# Substitutions in a minibinder against a DUF3558 protein

The target is a DUF3558 domain-containing protein from an unclassified Streptomyces.

Target sequence: MACRKYSFVIGLASAVLLLSACSGESEQAAAVLPDRVCWGSTGAFSGKDLGPVTGSGQKVRDDSPAAFDLPQDNKKTSCTLYVDGDIRFHAGAWRLGPGQDFFWDTQEKQHPDKLDMGNKGLVWDDGAVVALTCKRGDATFEVELSLDNGSLPGVPEDPRPYFTGLMKQYYAFATKQLTCGS

Starting binder sequence: MEKILNYSEENREELVEEFKKDPPKMVEETYEAMLLLTKELKATGDPAKKREVKKKLNGLFRLVYVFQGVADNEHMAALQEMRKKILKVLGEN

The two are predicted to dock like this:
Amino acid sequence: MACRKYSFVIGLASAVLLLSACSGESEQAAAVLPDRVCWGSTGAFSGKDLGPVTGSGQKVRDDSPAAFDLPQDNKKTSCTLYVDGDIRFHAGAWRLGPGQDFFWDTQEKQHPDKLDMGNKGLVWDDGAVVALTCKRGDATFEVELSLDNGSLPGVPEDPRPYFTGLMKQYYAFATKQLTCGS
Amino acid sequence: MEKILNYSEENREELVEEFKKDPPKMVEETYEAMLLLTKELKATGDPAKKREVKKKLNGLFRLVYVFQGVADNEHMAALQEMRKKILKVLGEN
Repeated sequence: MACRKYSFVIGLASAVLLLSACSGESEQAAAVLPDRVCWGSTGAFSGKDLGPVTGSGQKVRDDSPAAFDLPQDNKKTSCTLYVDGDIRFHAGAWRLGPGQDFFWDTQEKQHPDKLDMGNKGLVWDDGAVVALTCKRGDATFEVELSLDNGSLPGVPEDPRPYFTGLMKQYYAFATKQLTCGS
Repeated sequence: MEKILNYSEENREELVEEFKKDPPKMVEETYEAMLLLTKELKATGDPAKKREVKKKLNGLFRLVYVFQGVADNEHMAALQEMRKKILKVLGEN
């Protein structure tokens, strides 16, 4: 075994060390992401900003359609990011039917903070959700945007501002792609 | 249960129709599949077996999201909690 990074030691011209059980996982580089990620090259998210939730790894796969849209006959779309075959991040969007309200009552257990975004929004330690009304010409429909991640050590110790920032990117992208408000 | 444990696009439409016919039953079977796969993942030290179980959990995550697309509000909470639990298990193991 010759060694490790980190600590020391032995090498002989140095005290350095040496390091036990070469823990390549802790030294592995963050997975490389494109500048814009999810739903084609325009991308809902900055790839750099997703580093904490995607974490370290070698192969990233972006499983999302090439464009973001919620037509009447396809009421959901999603982006799932895999790193080395494991799901690390999921962004979902739903065109809601009458009376649907998908996520709000169940978030009570997470003690969420409110987001001043869309009609209503919540953020908690590993995700966020926003509901919005989209007016597109004469059409009006309701949309719910959600973010989920796995419990990875790269997420900041204070994760709610981080997920709030991701939801801001997502909300701006979705309203633009759906041409809401105009 | 067996199709739920081995979800693929090929059996998606059949599983959606089963869900529409009996949502409580399908929610329960999906939950049991999650518990089974979680137990298998935590019990194995074999990297090849671990990857196999993780692939099934990835599939189950996608299936739960598919069921959320046709669920009414009554079952939505359980499905969302399952997605969160699956992601947590995958991130911790």

All structures and effects on binding described here are computed predictions, not laboratory measurements.

## 1. Mutant K54R, V66E, Q80H

What happens to binding if we go with K54R, V66E and Q80H? It is predicted to improve greatly.

On binder helix 4, R54 keeps the lysine's salt bridge to target D86. E66 pairs with target K76, which valine only grazed, and binder R12 no longer sits near that like charge. On helix 5, H80 retains the glutamine's contacts with target F103 and Q107, adding packing against T106 and a hydrogen bond to D148. No substitution can be credited alone, and all three enter the baseline, the best design so far.

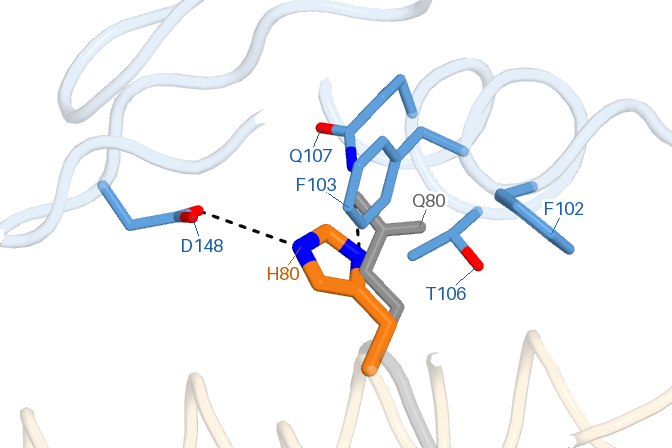
Q80H beside target F103, T106, Q107 and D148, with the old side chain gray, the new one orange and target residues blue. Throughout, dashed lines are the polar contacts of just the one model drawn; some don't hold up in repeat predictions, and the text doesn't count them.

## 2. Mutant E66R, M76N, R83E

For binding to the target, is the E66R, M76N, R83E mutant an upgrade or a downgrade? A severe predicted downgrade.

In the baseline, binder E66 pairs with target K76, M76 rests on target F102, and R83 bonds to target H90 and D148. The mutant cannot be placed reliably, so its contacts are unknown. Both charge reversals would turn attraction into repulsion, which may explain the loss.

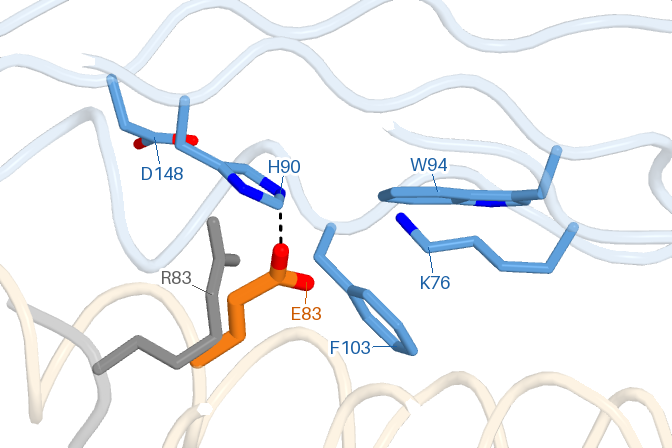
R83E with nearby target residues, including H90, W94 and D148.

## 3. Mutant R54Y, M76Y, A77Q

How would binding shift if the binder took on R54Y, M76Y and A77Q? It would be expected to weaken sharply.

Binder Y54 offers target D86 a hydrogen bond in place of a salt bridge. On helix 5, Y76 loses the methionine's contact with target F102, although Q77 packs against target T106, which alanine hardly reached. The binder shifts: its Y65 gains target D148, while its N58 and F61 leave target I87. The new contacts apparently cannot repay the lost charge pairing and hydrophobic packing.

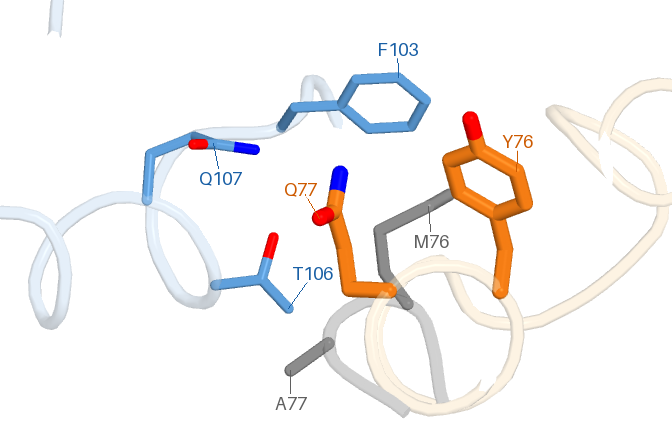
A77Q and M76Y near target F103, T106 and Q107, with the old binder laid onto the new pose.

## 4. Mutant Q68H, G69K, R83D

Do Q68H, G69K and R83D make this binder stickier to the target? No, it is predicted to be far less sticky.

Baseline Q68 lies against target W94, and G69 just brushes target K76 and W94. No dependable complex emerges for the mutant. A lysine at 69 could crowd that spot and repel target K76, while D83 would face target D148 with a like charge where arginine made a salt bridge.

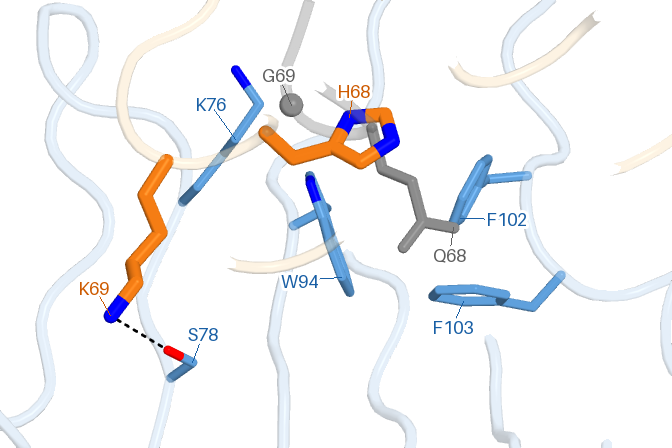
Q68H and G69K near target K76, W94 and F103.

## 5. Mutant R54K

Is R54K a neutral change as far as binding goes? Yes, in this baseline it is predicted to be about neutral.

Lysine preserves the salt bridge from binder helix 4 to target D86 and also packs against that residue. Either long, positive side chain seems adequate in this setting. The baseline keeps R54.

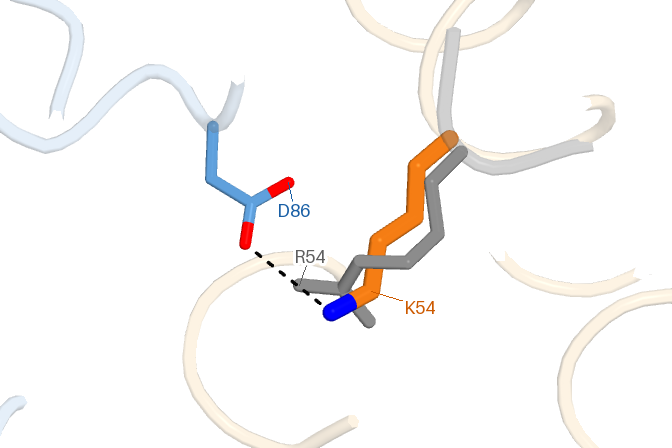
R54K beside target D86.

## 6. Mutant F61M, E66N, N73Q

Do F61M, E66N and N73Q compromise binding relative to the baseline? Yes, modelled binding suffers badly.

Binder M61 still touches target I87 but lacks the phenyl ring's contact with target H90. Neutral N66 gives up the salt bridge to target K76. On helix 5, the longer Q73 keeps a hydrogen bond to the target backbone at D101 but misses G99. Binder Y65 also loses its bond to the backbone of target T77. These losses may add up, but their shares cannot be separated.

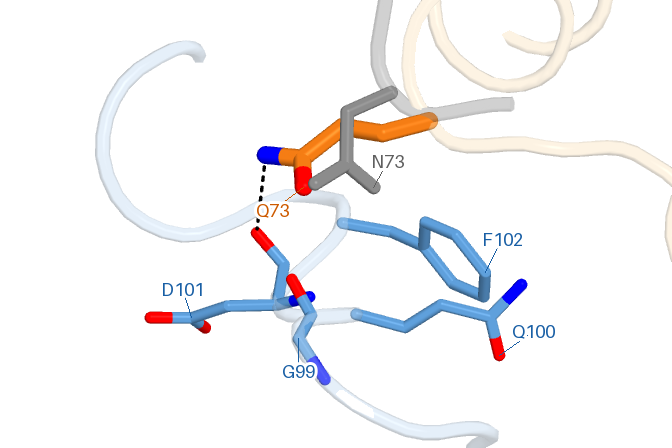
N73Q beside target G99, Q100, D101 and F102.

## 7. Mutant A71L

What happens to binding if we go with A71L? Predicted binding gets much weaker.

A71 sits in the binder loop between helices 4 and 5, only skimming target Q100 and F102. With leucine there, the binder has no trustworthy placement. Such light contacts do not explain so large an effect; perhaps the bulkier side chain disturbs the turn that positions the two helices.

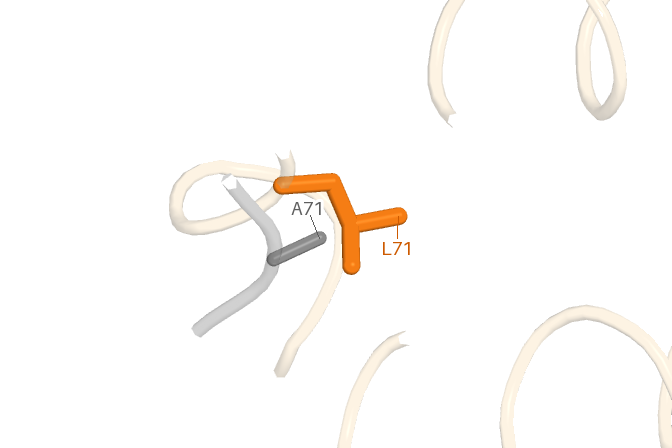
A71L, with the mutant laid onto the baseline's pose and no target residue close enough to draw.

## 8. Mutant E66Y, E81M, L87V

Is the E66Y, E81M, L87V mutant an upgrade or a downgrade for binding? A downgrade, by prediction.

Binder Y66 leans on target K76 without pairing with its charge, and M81 loses the glutamate's contact with target T106. The shorter V87 keeps target I87 but trades D148 and N149 for G150 and S151. Although binder L90 now reaches target I87, binder N58 loses its backbone hydrogen bonds to target G85 and I87. Part of the cost may therefore arise away from the substituted positions.

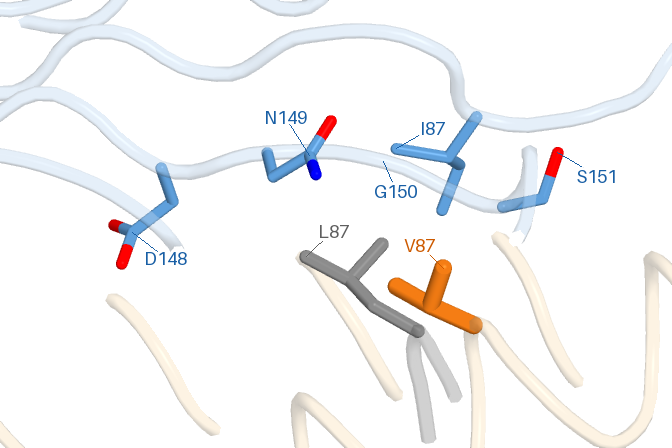
L87V among target I87, D148, N149, G150 and S151.

## 9. Mutant Y65L, M76I, K84V

How would binding shift with Y65L, M76I and K84V? It would likely weaken, according to the prediction.

Binder Y65 spreads across the target's strands, touching K76, S78, H90, G92 and W94 and hydrogen bonding to the backbone of T77 and A93. Leucine, smaller and without a hydroxyl, retains only H90 and W94. Binder I76 contacts target F103 instead of F102, and V84 drops contacts that were already faint. Losing the tyrosine is a plausible cause, though it is not isolated here.

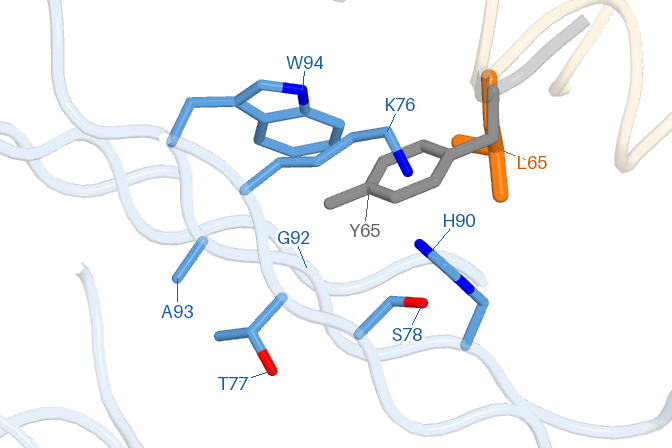
Y65L against target strand residues, including K76, S78, H90 and W94.

## 10. Mutant Y65Q

Does Y65Q make this binder stickier? No, it is computed to be less sticky.

Glutamine hydrogen bonds to target S78 and touches H90, but gives up the rest of the tyrosine's footprint. The binder resettles, gaining contacts with target Q100 and W94 while losing the hydrogen bonds from its N58 to target I87 and its H80 to target Q107. This lone substitution suggests that a broad aromatic ring suits the strand surface better than a flexible amide.

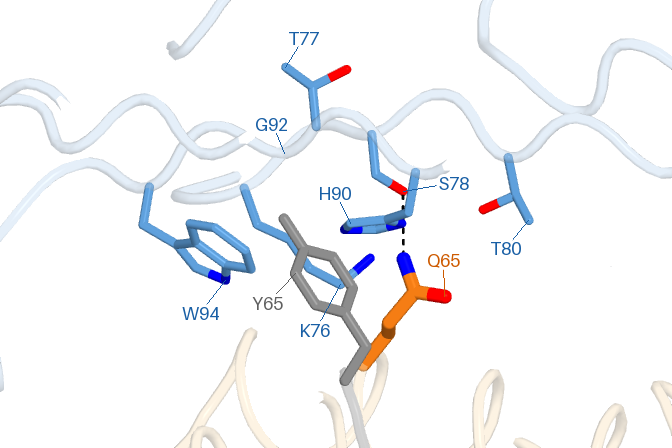
Y65Q near target S78, H90, G92 and W94.

## 11. Mutant N58D, N73K, H80F

Is the combination of N58D, N73K and H80F neutral for binding? No, it is predicted to be highly detrimental.

In the baseline, N58 hydrogen bonds to target G85, D86 and I87, N73 to target G99 and D101, and H80 to target Q107 and D148. The mutant finds no convincing docked arrangement. Aspartate lacks the amide's hydrogen bond donor and may repel target D86, lysine may overshoot the target loop, and phenylalanine cannot supply histidine's polar bonds.

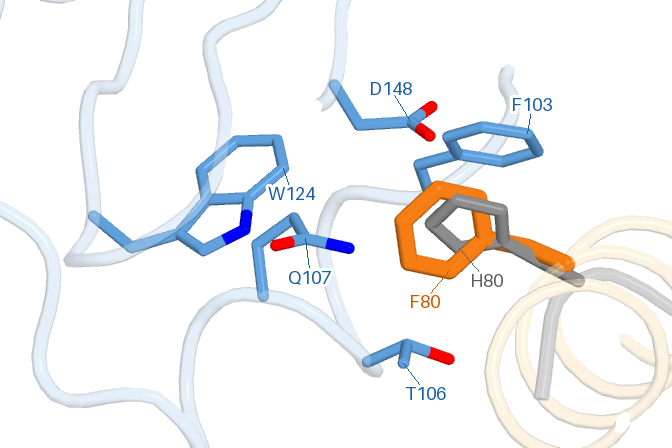
H80F near target F103, T106, Q107, W124 and D148.

## 12. Mutant N58R, F61A, E66L

Do N58R, F61A and E66L compromise binding? Yes, the predicted loss is large.

All three lie on binder helix 4, and the mutant's placement is too uncertain to read contacts from. Arginine may be too long for the place N58 occupies against target G85, D86 and I87. Alanine removes the ring that covers target I87 and H90, and leucine cannot form a salt bridge with target K76.

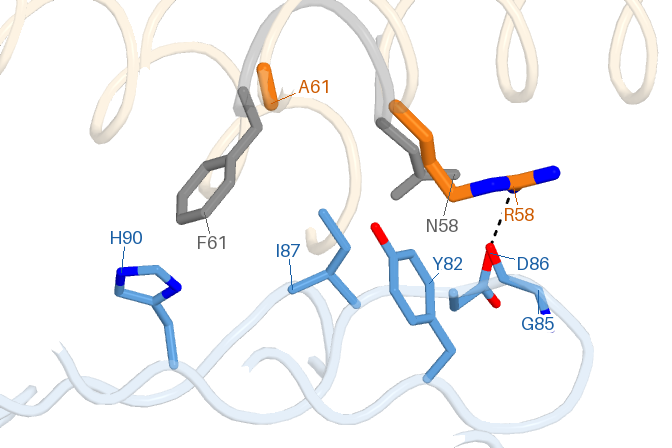
N58R and F61A near target Y82, G85, D86, I87 and H90.

## 13. Mutant F61Y

What happens to binding if we go with F61Y? It improves in the prediction.

Tyrosine preserves the aromatic packing from binder helix 4 onto target I87 and H90. Its added hydroxyl shows no hydrogen bond to the target, so local contacts do not explain the gain. Binder L87 now also meets target G150 and S151, which may reflect better seating of helix 5. Y61 joins the baseline.

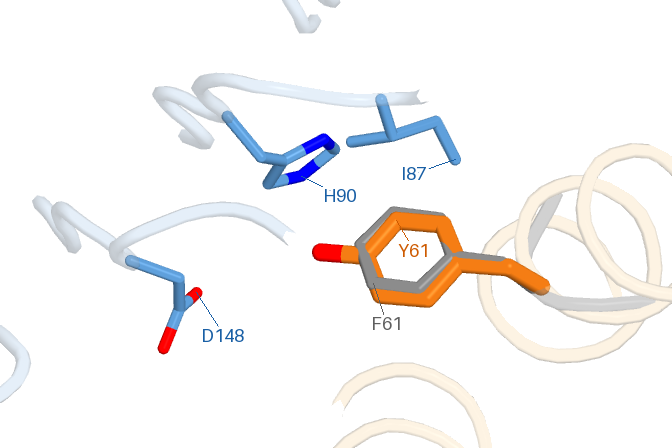
F61Y beside target I87, H90 and D148.

## 14. Mutant E81Q, K84H, L90V

For binding, is the E81Q, K84H, L90V mutant an upgrade or a downgrade? A steep downgrade, as modelled.

On binder helix 5, H84 gains a hydrogen bond to target D148 and V90 packs against target S151, where their predecessors made only glancing contacts. However, Q81 loosens from target T106, binder N58 loses its hydrogen bond to target D86, and binder L87 leaves target S151. The new contacts may come at the expense of more useful ones, though the size of the drop is hard to explain.

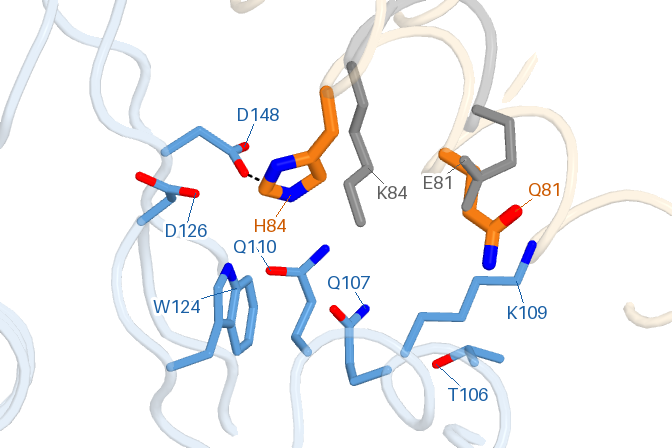
K84H and E81Q near target T106, Q107, K109, Q110 and D148.

## 15. Mutant R54K

How would binding shift if the baseline, now carrying Y61, took on R54K? It would be expected to weaken.

The salt bridge to target D86 survives, but on helix 5, binder E81 loses target T106 and binder L87 loses target S151. The same substitution is neutral in mutant 5, so its effect seems to depend on the surrounding sequence, perhaps through how the binder sits. R54 stays.

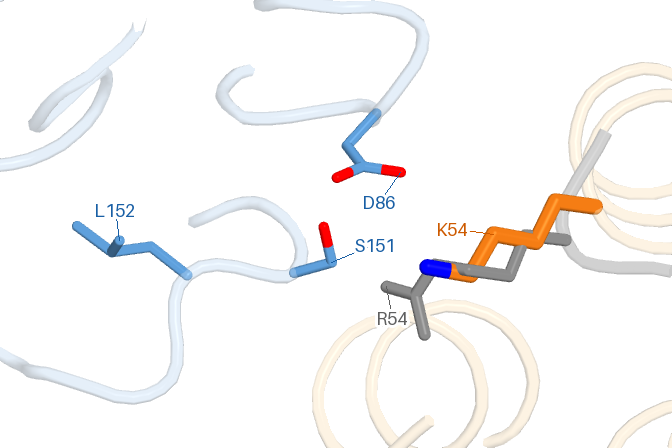
R54K with target D86, S151 and L152.

## 16. Mutant R62D, E66V, H80Q

Do R62D, E66V and H80Q make this binder stickier to the target? Yes, it is predicted to be stickier.

On helix 4, R62 had paired with target D63 and touched target T80, whereas D62 has no lasting partner. V66 gives up the salt bridge to target K76. On helix 5, Q80 keeps target F103 but loses T106 and Q107. These contacts do not explain the gain, although they show that E66 and H80 are dispensable in this combination. All three substitutions enter the baseline, returning positions 66 and 80 to their starting residues.

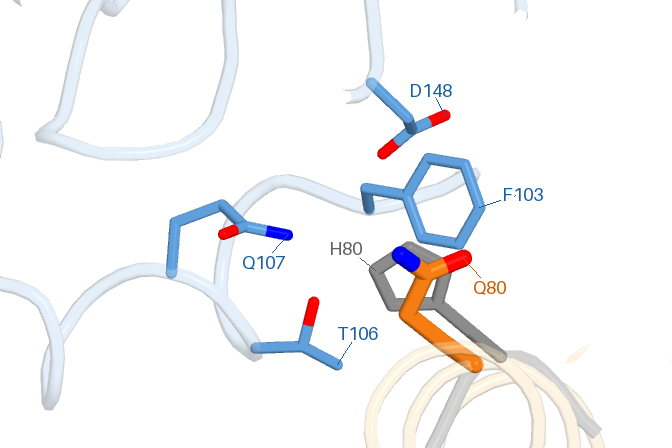
H80Q near target F103, T106, Q107 and D148.

## 17. Mutant K84Q, L87N, G91Y

Are K84Q, L87N and G91Y together neutral for binding? No, their computed effect is very harmful.

On binder helix 5, L87 nestles against target I87, G150 and S151, while K84 and G91 scarcely reach the target. The mutant yields no reliable bound structure. Polar asparagine probably replaces leucine's packing poorly, and a tyrosine at 91 could crowd the target loop around S151 and P153.

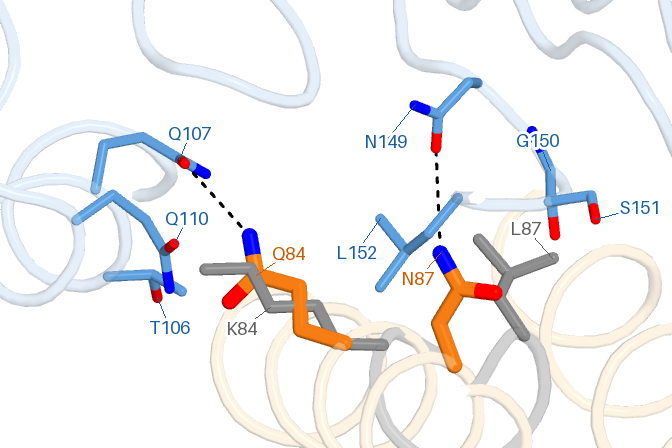
L87N and K84Q near target Q107, Q110, G150 and S151.

## 18. Mutant N58P, Y61M, M76A

Do N58P, Y61M and M76A compromise binding relative to the baseline? Yes, predicted binding falls heavily.

Where the mutant would sit is unclear. Proline removes N58's hydrogen bonds to target G85, D86 and I87 and may kink binder helix 4. M61 lacks the ring that lay on target I87 and H90, and A76 is probably too short to reach target F102.

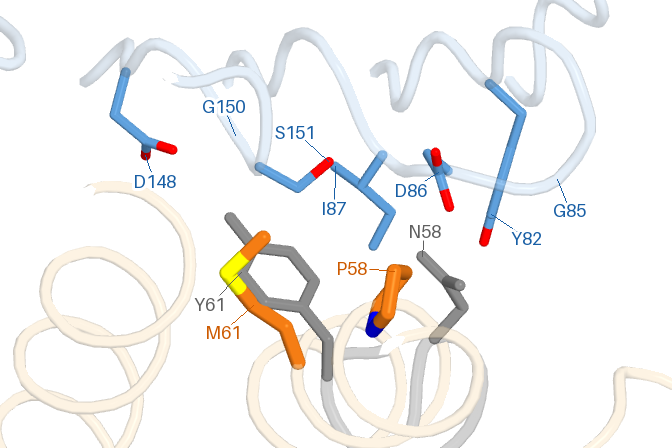
N58P and Y61M near target Y82, G85, D86 and I87.

## What this target wants from a binder

The best design is mutant 16, which differs from the start by K54R, F61Y and R62D. It is predicted to bind far better than the starting binder, with a confidently modelled interface.

Final binder sequence: MEKILNYSEENREELVEEFKKDPPKMVEETYEAMLLLTKELKATGDPAKKREVRKKLNGLYDLVYVFQGVADNEHMAALQEMRKKILKVLGEN

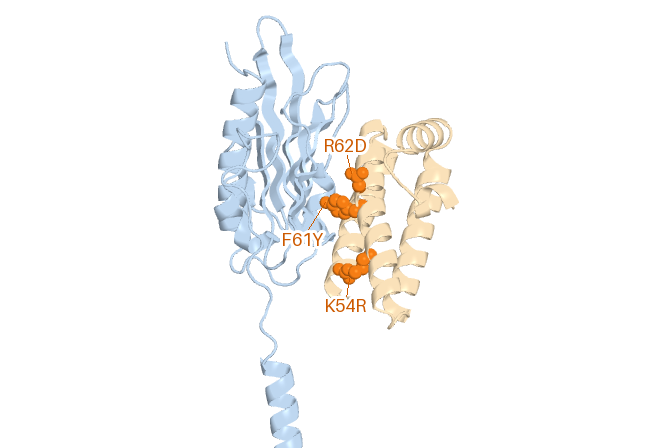
The final complex, with the target pale blue, the binder pale orange and side chains that differ from the start as orange spheres.

On binder helix 4, the predictions favor a positive residue at 54, preferably arginine, facing target D86, and an asparagine at 58 to bond with the target backbone at G85 and I87. They favor tyrosine at 61, over target I87 and H90, and at 65, over target K76, S78 and H90. Binder Q68 extends this face to target W94 and F103, and in the following binder loop alanine is preferred to leucine at 71.

On helix 5, the favored design has N73 bonding to the backbone of target G99, M76 and Q80 covering target F102 and F103, and positive R83 engaging target H90 and D148. Its hydrophobic L87 and L90 rest on the target loop at S151. Only the preferences at 54, 61, 65 and 71 come from single substitutions; the rest are inferred from contacts and combined changes.

The predictions argue against acidic residues at binder positions 58 and 83, proline at 58, bulk at 71, losing either aromatic ring, and a polar residue at 87. They do not reward every added contact: the best design does without salt bridges at 62 and 66.